The target is a Cu-Zn superoxide dismutase from a Gemmatimonadales bacterium, possibly one domain of the full protein.

Target sequence: MSAHYAPAFLAAVTLASCGGQARGPDGSTLPPPSASAALFDTAGTRVGLATFSETDGAGRLGISVSGLSPGQHGMHVHENGACTPPAFESAGSHFNPGSTQHGLMNPAGPHAGDLPGLTAESDGSADTTFSVPVSLLGEGSGSMVGPEKRAFVIHADPDDQKTDPSGNSGSRVVCGVIERR

The site combines the target's N-terminal region, a long loop, and a neighboring strand with the turn that follows it. The binder is a helical 68-residue miniprotein.

Starting binder: SFSAEEQRLLEEAYRFLEENGIDPETATPADLQRFMIEEKGQRLSDQEVMQFLYLFKMFLQARRAAQQ

The predicted pose of the binder on its target:
Amino acid sequence: MSAHYAPAFLAAVTLASCGGQARGPDGSTLPPPSASAALFDTAGTRVGLATFSETDGAGRLGISVSGLSPGQHGMHVHENGACTPPAFESAGSHFNPGSTQHGLMNPAGPHAGDLPGLTAESDGSADTTFSVPVSLLGEGSGSMVGPEKRAFVIHADPDDQKTDPSGNSGSRVVCGVIERR
Amino acid sequence: SFSAEEQRLLEEAYRFLEENGIDPETATPADLQRFMIEEKGQRLSDQEVMQFLYLFKMFLQARRAAQQ
């Protein structure tokens, strides 16, 4: 039994973000994102952009960032839209409207704000797109993009995806307030 | 919710796991990779399989909420 079902899933799961503007299935530029976060490092320097958009019912989180140590970094939406350097403690805990535990591999998890990890290249850059449920981009209190502002945070260390409350991902090294368009 | 294509794929993955005796609530990255290889003829990278697991876990949470 075999079925080839590649193009639409790959577009939904993984693909293609570069240079701050995503492309649609037909090669055209996508509409402006529904929300975005300008990303800042611990010195307050602009280091990138996270975008939250919906196309044809599919939610997308695009990330373009520089200045990371090479390797894997935990990446989460935090409950409070405040990014006060250098520690970004102002962002509060992970966004968790469902009152669950941390981690994609935790049976009692995940938090709504728990994302797959981010891999930085040897030059410290990362450019990637994640699929997200479009319901997390809506208007309700369970939304990553409003009505209360949330923060997008990248951590120093990998997320183990198991250990409550943060996956042992370490300090917050990049933060941006998610602003709805 | 999910796009129609995402919903269909996630439901197919759910059924595949049940048919193979795997509790969907405990699905691992390897289980989802097996689904992609055997049913879709495609191998995902490690990062892609974690993205799929993310969507699958959100799909499971939505299913649990609907039964309450």
């Amino acid at each position: 039994m075999s079925a080839h079902y590649a193009p639409a899933f790959l577009a939904a799961v993984t693909l293609a973000s570069c240079g701050g503007q995503a492309r649609g299935p037909d090669g055209s530029t996508l509409p402006p994102p529904s929300a975005s976060a300008a990303l800042f490092d611990t010195a307050g320097t602009r280091v990138g952009l996270a975008t939250f958009s919906e196309t044809d019912g599919a939610g997308r989180l695009g990330i373009s960032v520089s200045g990371l140590s090479p390797g894997q970094h935990g990446m989460h939406v935090h409950e409070n839209g405040a990014c006060t350097p250098p520690a970004f403690e102002s962002a509060g805990s992970h966004f968790n409207p469902g009152s669950t535990q941390h981690g994609l591999m935790n049976p009692a998890g995940p938090h709504a704000g728990d994302l797959p990890g981010l891999t930085a290249e040897s030059d410290g850059s990362a450019d990637t797109t994640f699929s997200v449920p479009v319901s997390l981009l809506g208007e309700g209190s369970g939304s990553m993009v409003g009505p209360e502002k949330r923060a997008f945070v990248i951590h120093a260390d990998p997320d183990d995806q198991k250990t409550d409350p943060s996956g042992n991902s370490g300090s917050r090294v990049v933060c941006g307030v998610i602003e709805r368009r | 919710s999910f796009s129609a294509e995402e919903q269909r794929l996630l439901e197919e993955a759910y059924r595949f796991l049940e048919e193979n005796g795997i509790d969907p609530e405990t699905a691992t990255p390897a289980d989802l990779q097996r689904f992609m290889i055997e049913e879709k003829g495609q191998r995902l990278s490690d990062q892609e399989v974690m993205q799929f697991l993310y969507l699958f876990k959100m799909f499971l949470q939505a299913r649990r909420a609907a039964q309450q």

In the starting model, the binder's third helix lies across target L104, P110, P116 and S131 to P133, while its N-terminus reaches target G57 and V134. All structures and binding outcomes described here are computed predictions, not measurements. Each candidate changes the binder and is compared with the parent sequence, the best design up to that point.

The first candidate, E39D, shortens a second-helix glutamate that has no steady target contact. The predicted effect is neutral. Aspartate keeps the charge and likewise stays clear of the target.

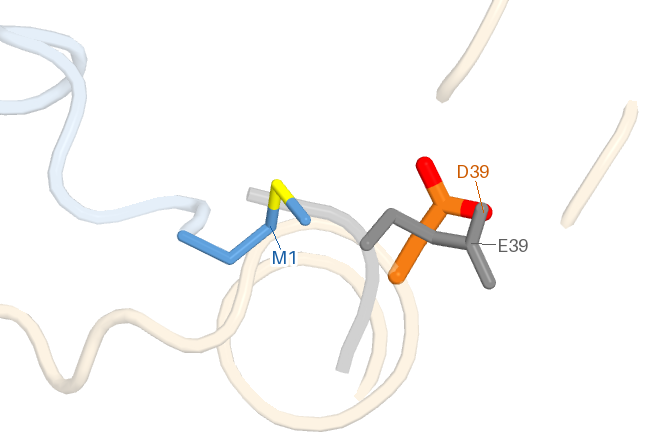
E39D near target M1, with the old side chain gray, the new one orange and target residues blue. Only one of the repeated predictions is pictured each time, with dashes for its possible hydrogen bonds; the text follows the consensus of the predictions, so the two can differ.

M50F replaces a third-helix methionine resting on target L104 and Q161. Its predicted effect is negligible. Phenylalanine keeps Q161 and trades L104 for M105, suggesting that either hydrophobic side chain serves here.

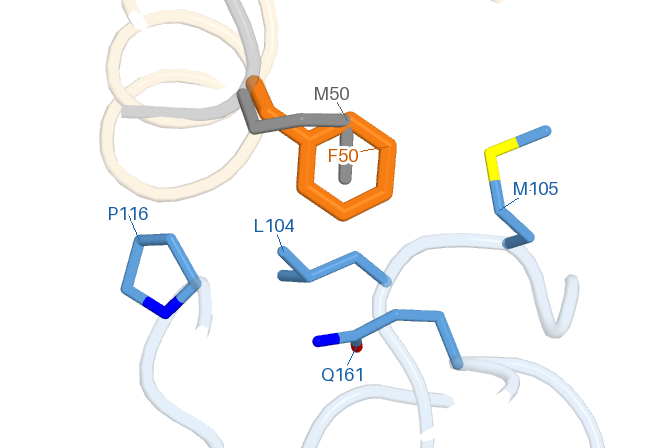
M50F with target L104, M105, P116 and Q161.

E48G removes a third-helix side chain that only grazes target L10. The predicted effect is neutral. Glycine has no steady contact, so that light touch probably contributes little.

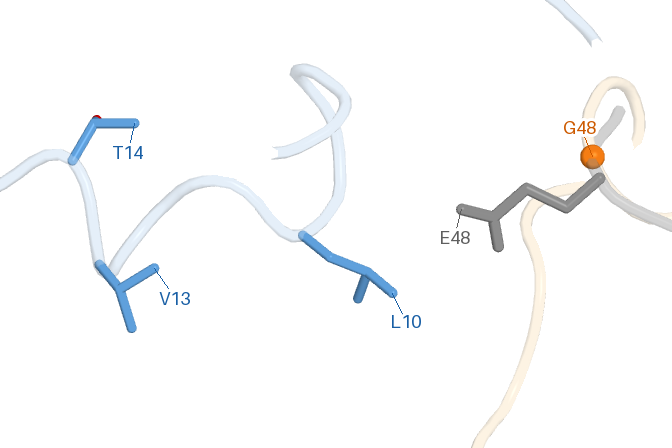
E48G with target L10, V13 and T14.

E39Q takes the charge off the noncontacting glutamate in the second helix. Again the predicted effect is neutral. Glutamine finds no lasting partner either, consistent with a position outside the interface.

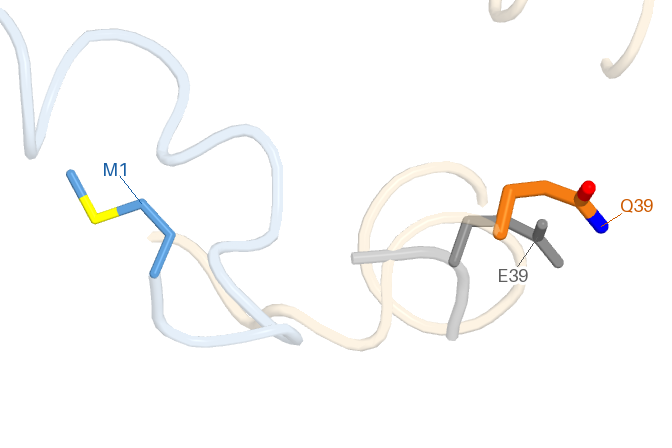
E39Q near target M1.

In the second helix, P29V replaces a proline lying against target M105. The change has no appreciable predicted effect. Valine loses the contact, which appears dispensable.

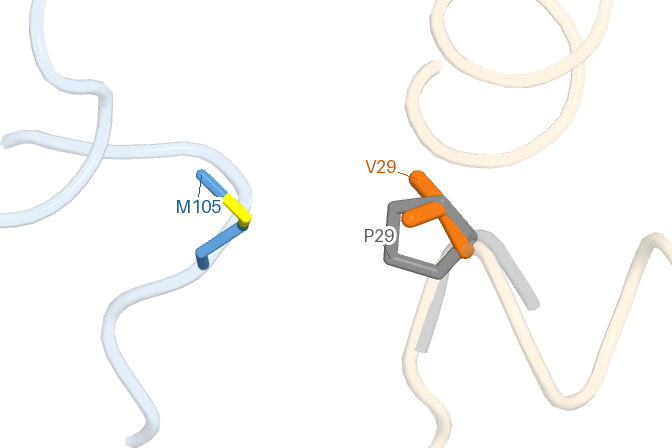
P29V with target M105.

K57P alters a third-helix lysine that leans on target P110. The predicted effect is strongly negative. No reliable binding pose emerges. Proline lacks a backbone NH and probably disrupts the helix, so this says little about the need for lysine itself.

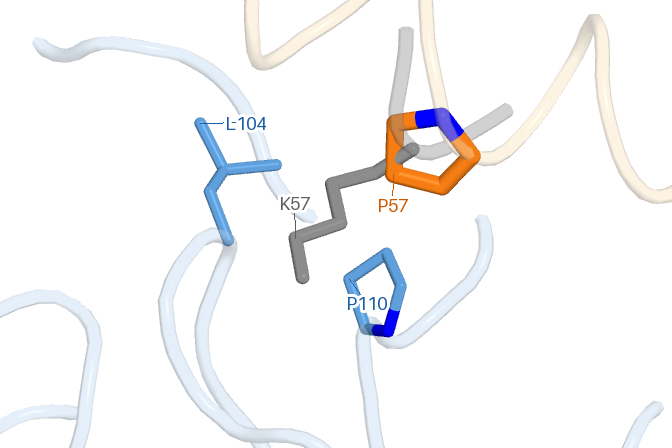
K57P with target L104 and P110.

K40E+F52Y reverses a second-helix charge with no steady contact and adds a hydroxyl to a third-helix ring touching target F9. Together, their predicted effect is neutral. E40 only brushes target A3 and A6, while Y52 preserves the aromatic contact with F9.

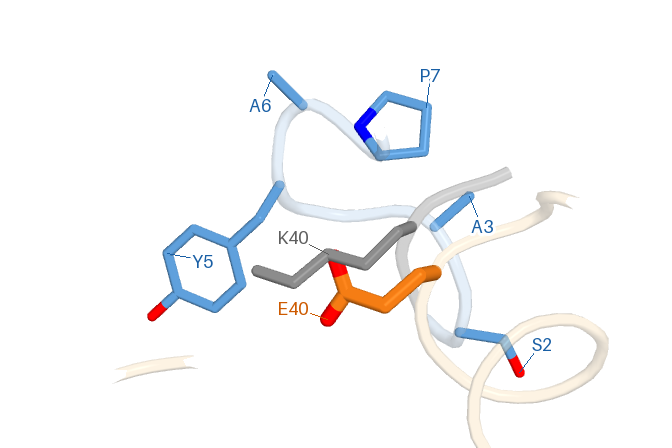
K40E with target S2, A3, Y5, A6 and P7.

E5D shortens a first-helix glutamate that makes no lasting contact. The predicted effect is negligible. The pose shifts, but aspartate also remains unengaged.

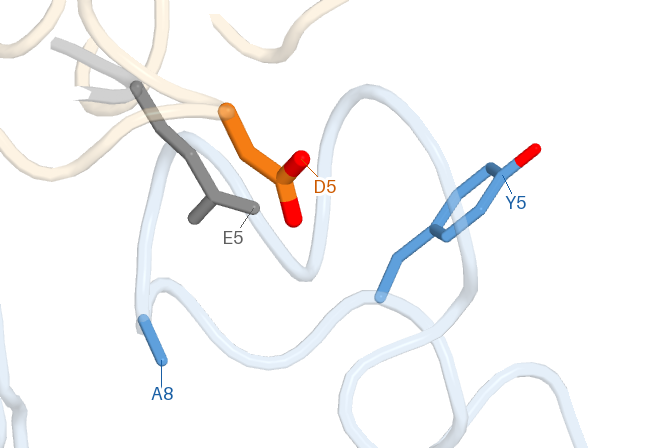
E5D with target Y5 and A8.

Q42E puts a charge on the loop before the third helix, where glutamine lightly touches target Y5 and L10. This is neutral in its predicted effect. Glutamate merely skims target A8, so neither polar side chain seems to grip this stretch.

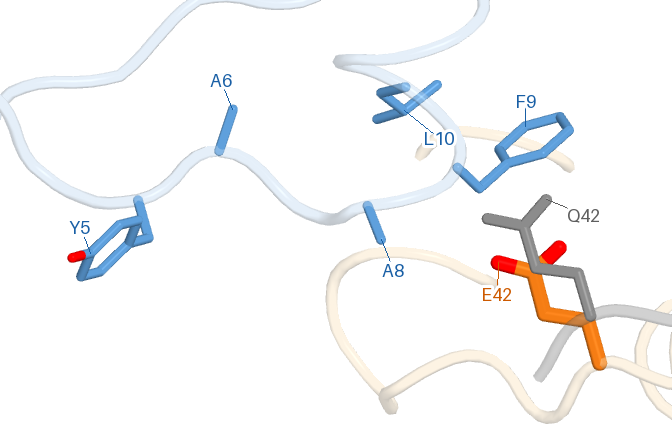
Q42E with target Y5, A6, A8, F9 and L10.

E6A+Y54H changes a first-helix glutamate grazing target A12, A58 and S131, and a third-helix tyrosine nestled among target L104, L115, P116, V132 and P133. The predicted effect is negative. A6 rests on target A12. H54 keeps L104 and P116 and hydrogen-bonds to the target's D114 backbone, but loses the rest. A smaller, more polar ring plausibly fills this hydrophobic patch less well, though neither change is tested alone.

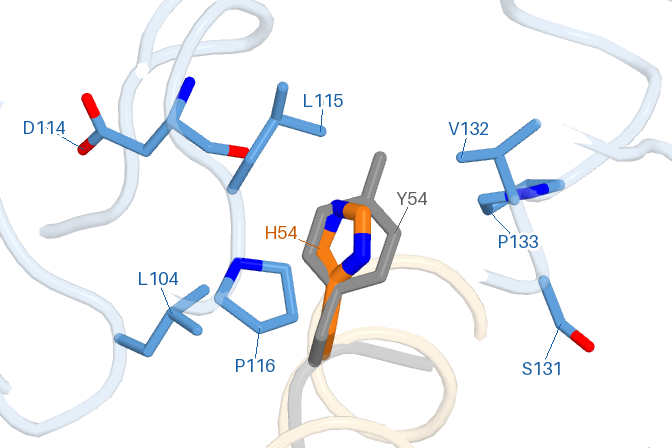
Y54H with target L104, D114, L115, P116 and S131 to P133.

S1M+Q47E changes the terminal serine, which hydrogen-bonds through its backbone to target V134 and S135, and a third-helix glutamine skimming target G117, T119, T128 and F130. The predicted effect is positive, and the pair enters the parent sequence. Binder M1 now pairs backbone to backbone with both V134 and S135, while E47 has no steady contact. The pose shifts, bringing binder Y54 to target A112 and D114, and binder M58 to A112. Better terminal pairing may help, but the credit cannot be divided between the changes.

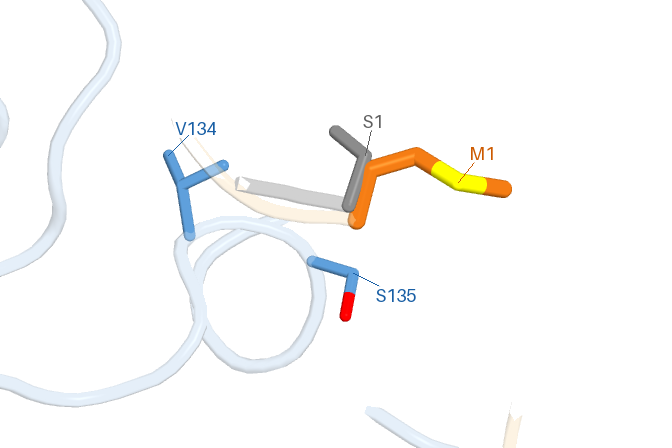
S1M with target V134 and S135.

Q42W returns to the loop glutamine, which has no steady contact in the new parent sequence. Here the predicted effect is positive, and the change is carried forward. Tryptophan lies along target H4, Y5, A6 and P7 and hydrogen-bonds to the backbone of A3 and Y5. Its broad ring probably offers the target's N-terminal segment a surface that glutamine and glutamate cannot.

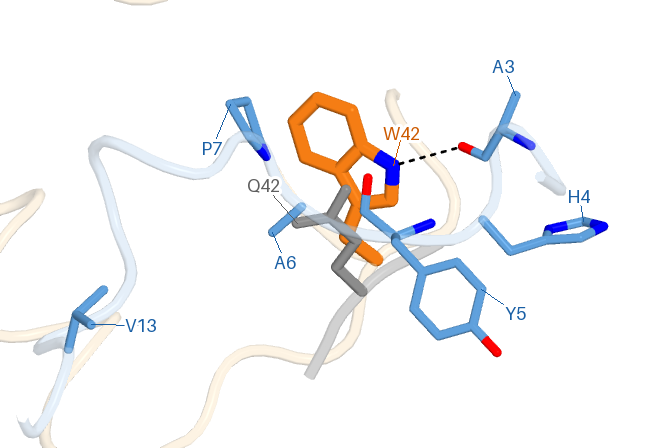
Q42W with target A3 to P7 and V13.

F2V+Y54H shrinks the phenylalanine touching target P133 and the tyrosine seated among target L104, L115, P116, V132 and P133. The pair has a large negative predicted effect. The binder has no dependable pose, so contacts cannot explain the result. Losing both rings around P133 is a plausible cause.

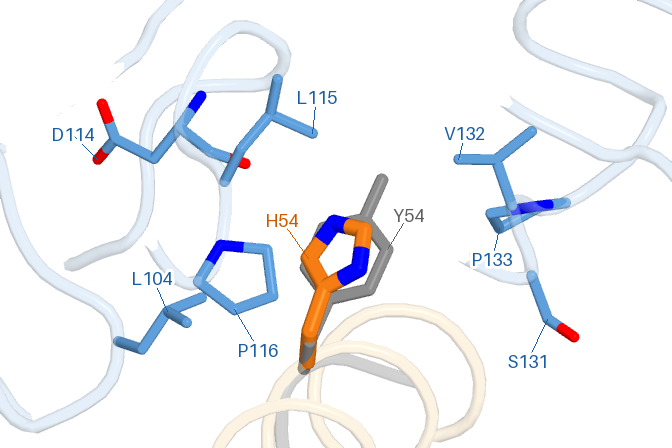
Y54H with target L104, D114, L115, P116 and S131 to P133.

F2N changes only that N-terminal phenylalanine on target P133. The predicted effect is strongly negative. Asparagine barely reaches target D56, and backbone pairing is lost from binder M1 to target V134 and S135, and from binder S3 to target G57. Stacking of the ring on proline likely holds the whole terminus in position.

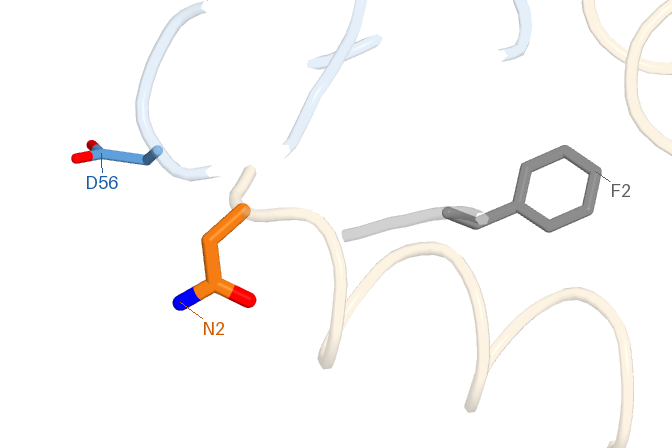
F2N with target D56, the old binder laid onto the new pose.

L53Y enlarges a third-helix leucine that sits against target L104. Its predicted effect is also strongly negative. Tyrosine touches both L104 and M105, but binder M1 loses its pairing with target S135, and binder E48 and Q51 leave target L10. The bulky ring may disturb how the helix sits, despite its wider contact.

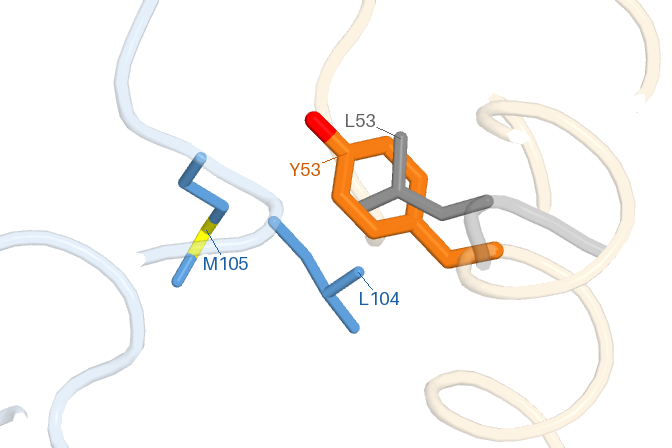
L53Y with target L104 and M105.

E47N+L53V changes a glutamate grazing target T119 and the same leucine on target L104. The predicted effect is negative. N47 has no steady contact, and V53 hardly reaches L104. Valine is shorter and less suited to a helix. Alongside the tyrosine result, this suggests leucine is the best fit of those tried, although E47N may contribute.

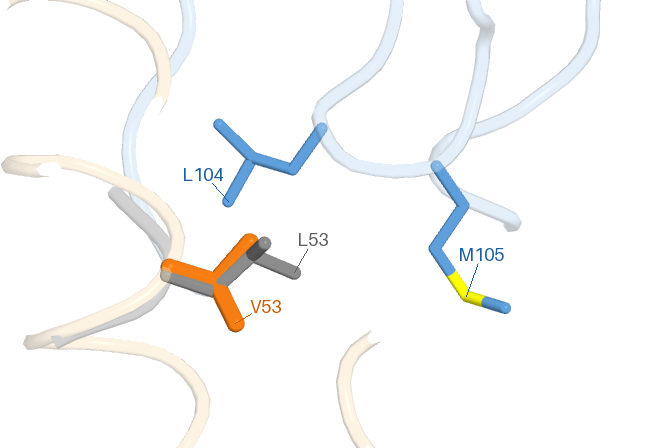
L53V with target L104 and M105.

L9I swaps a first-helix leucine on target F9 for its isomer. The predicted effect is neutral. Isoleucine keeps F9 and adds target P7, while binder W42 trades target Y5 for L10, perhaps an even exchange.

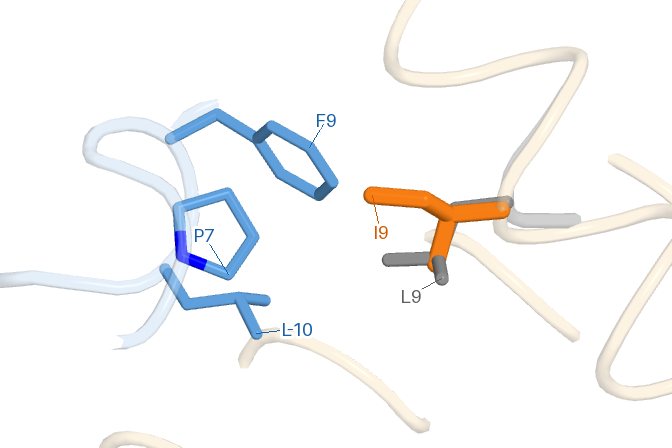
L9I with target P7, F9 and L10.

Q51N shortens a third-helix glutamine that touches target L10 and S131 and hydrogen-bonds to the S131 backbone. The predicted effect is positive, and the change is kept. Asparagine retains the bond and the S131 contact, and exchanges L10 for target P116 and F130. Binder E47 also settles against F130. The shorter amide may let the helix sit closer to the target strand.

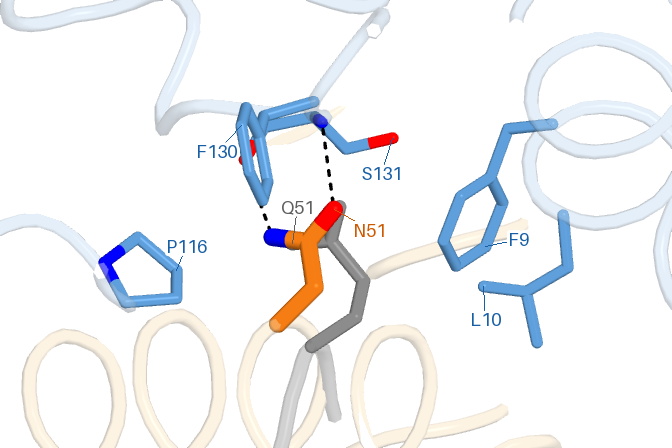
Q51N with target F9, L10, P116, F130 and S131.

The best design overall carries S1M+Q42W+Q47E+Q51N. Its interface is modelled with confidence, and its predicted binding is far better than the starting binder's.

Final binder: MFSAEEQRLLEEAYRFLEENGIDPETATPADLQRFMIEEKGWRLSDEEVMNFLYLFKMFLQARRAAQQ

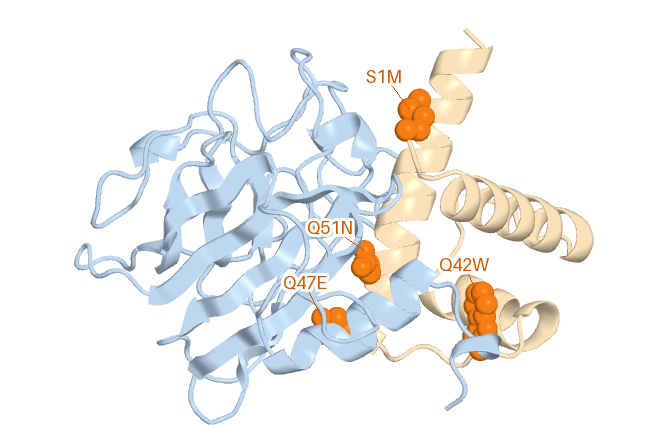
The final complex, with the target pale blue, the binder pale orange and side chains that differ from the start as orange spheres.

For this target, the predictions favor an intact third helix with anchors on either side. Along that helix, they favor a short amide at binder position 51 to bond to the target's S131 backbone, and leucine at 53 against target L104. Tyrosine at 54 spans the hydrophobic patch from target L104 to P133, with binder L55 and M58 adding nonpolar contacts around P133. One anchor is the binder's N-terminus, where F2 lies on target P133 and M1 pairs with the backbone of target V134 and S135. The other is the large aromatic W42, lying along target Y5 to P7.

Binder positions 5, 9, 29, 39, 40, 48, 50 and 52 tolerate the changes tried, without predicted gain. The models argue against proline at 57, a small polar residue at 2 and a bulky ring at 53. Valine at 53 and histidine at 54 also look unfavorable, though each appears only alongside another change.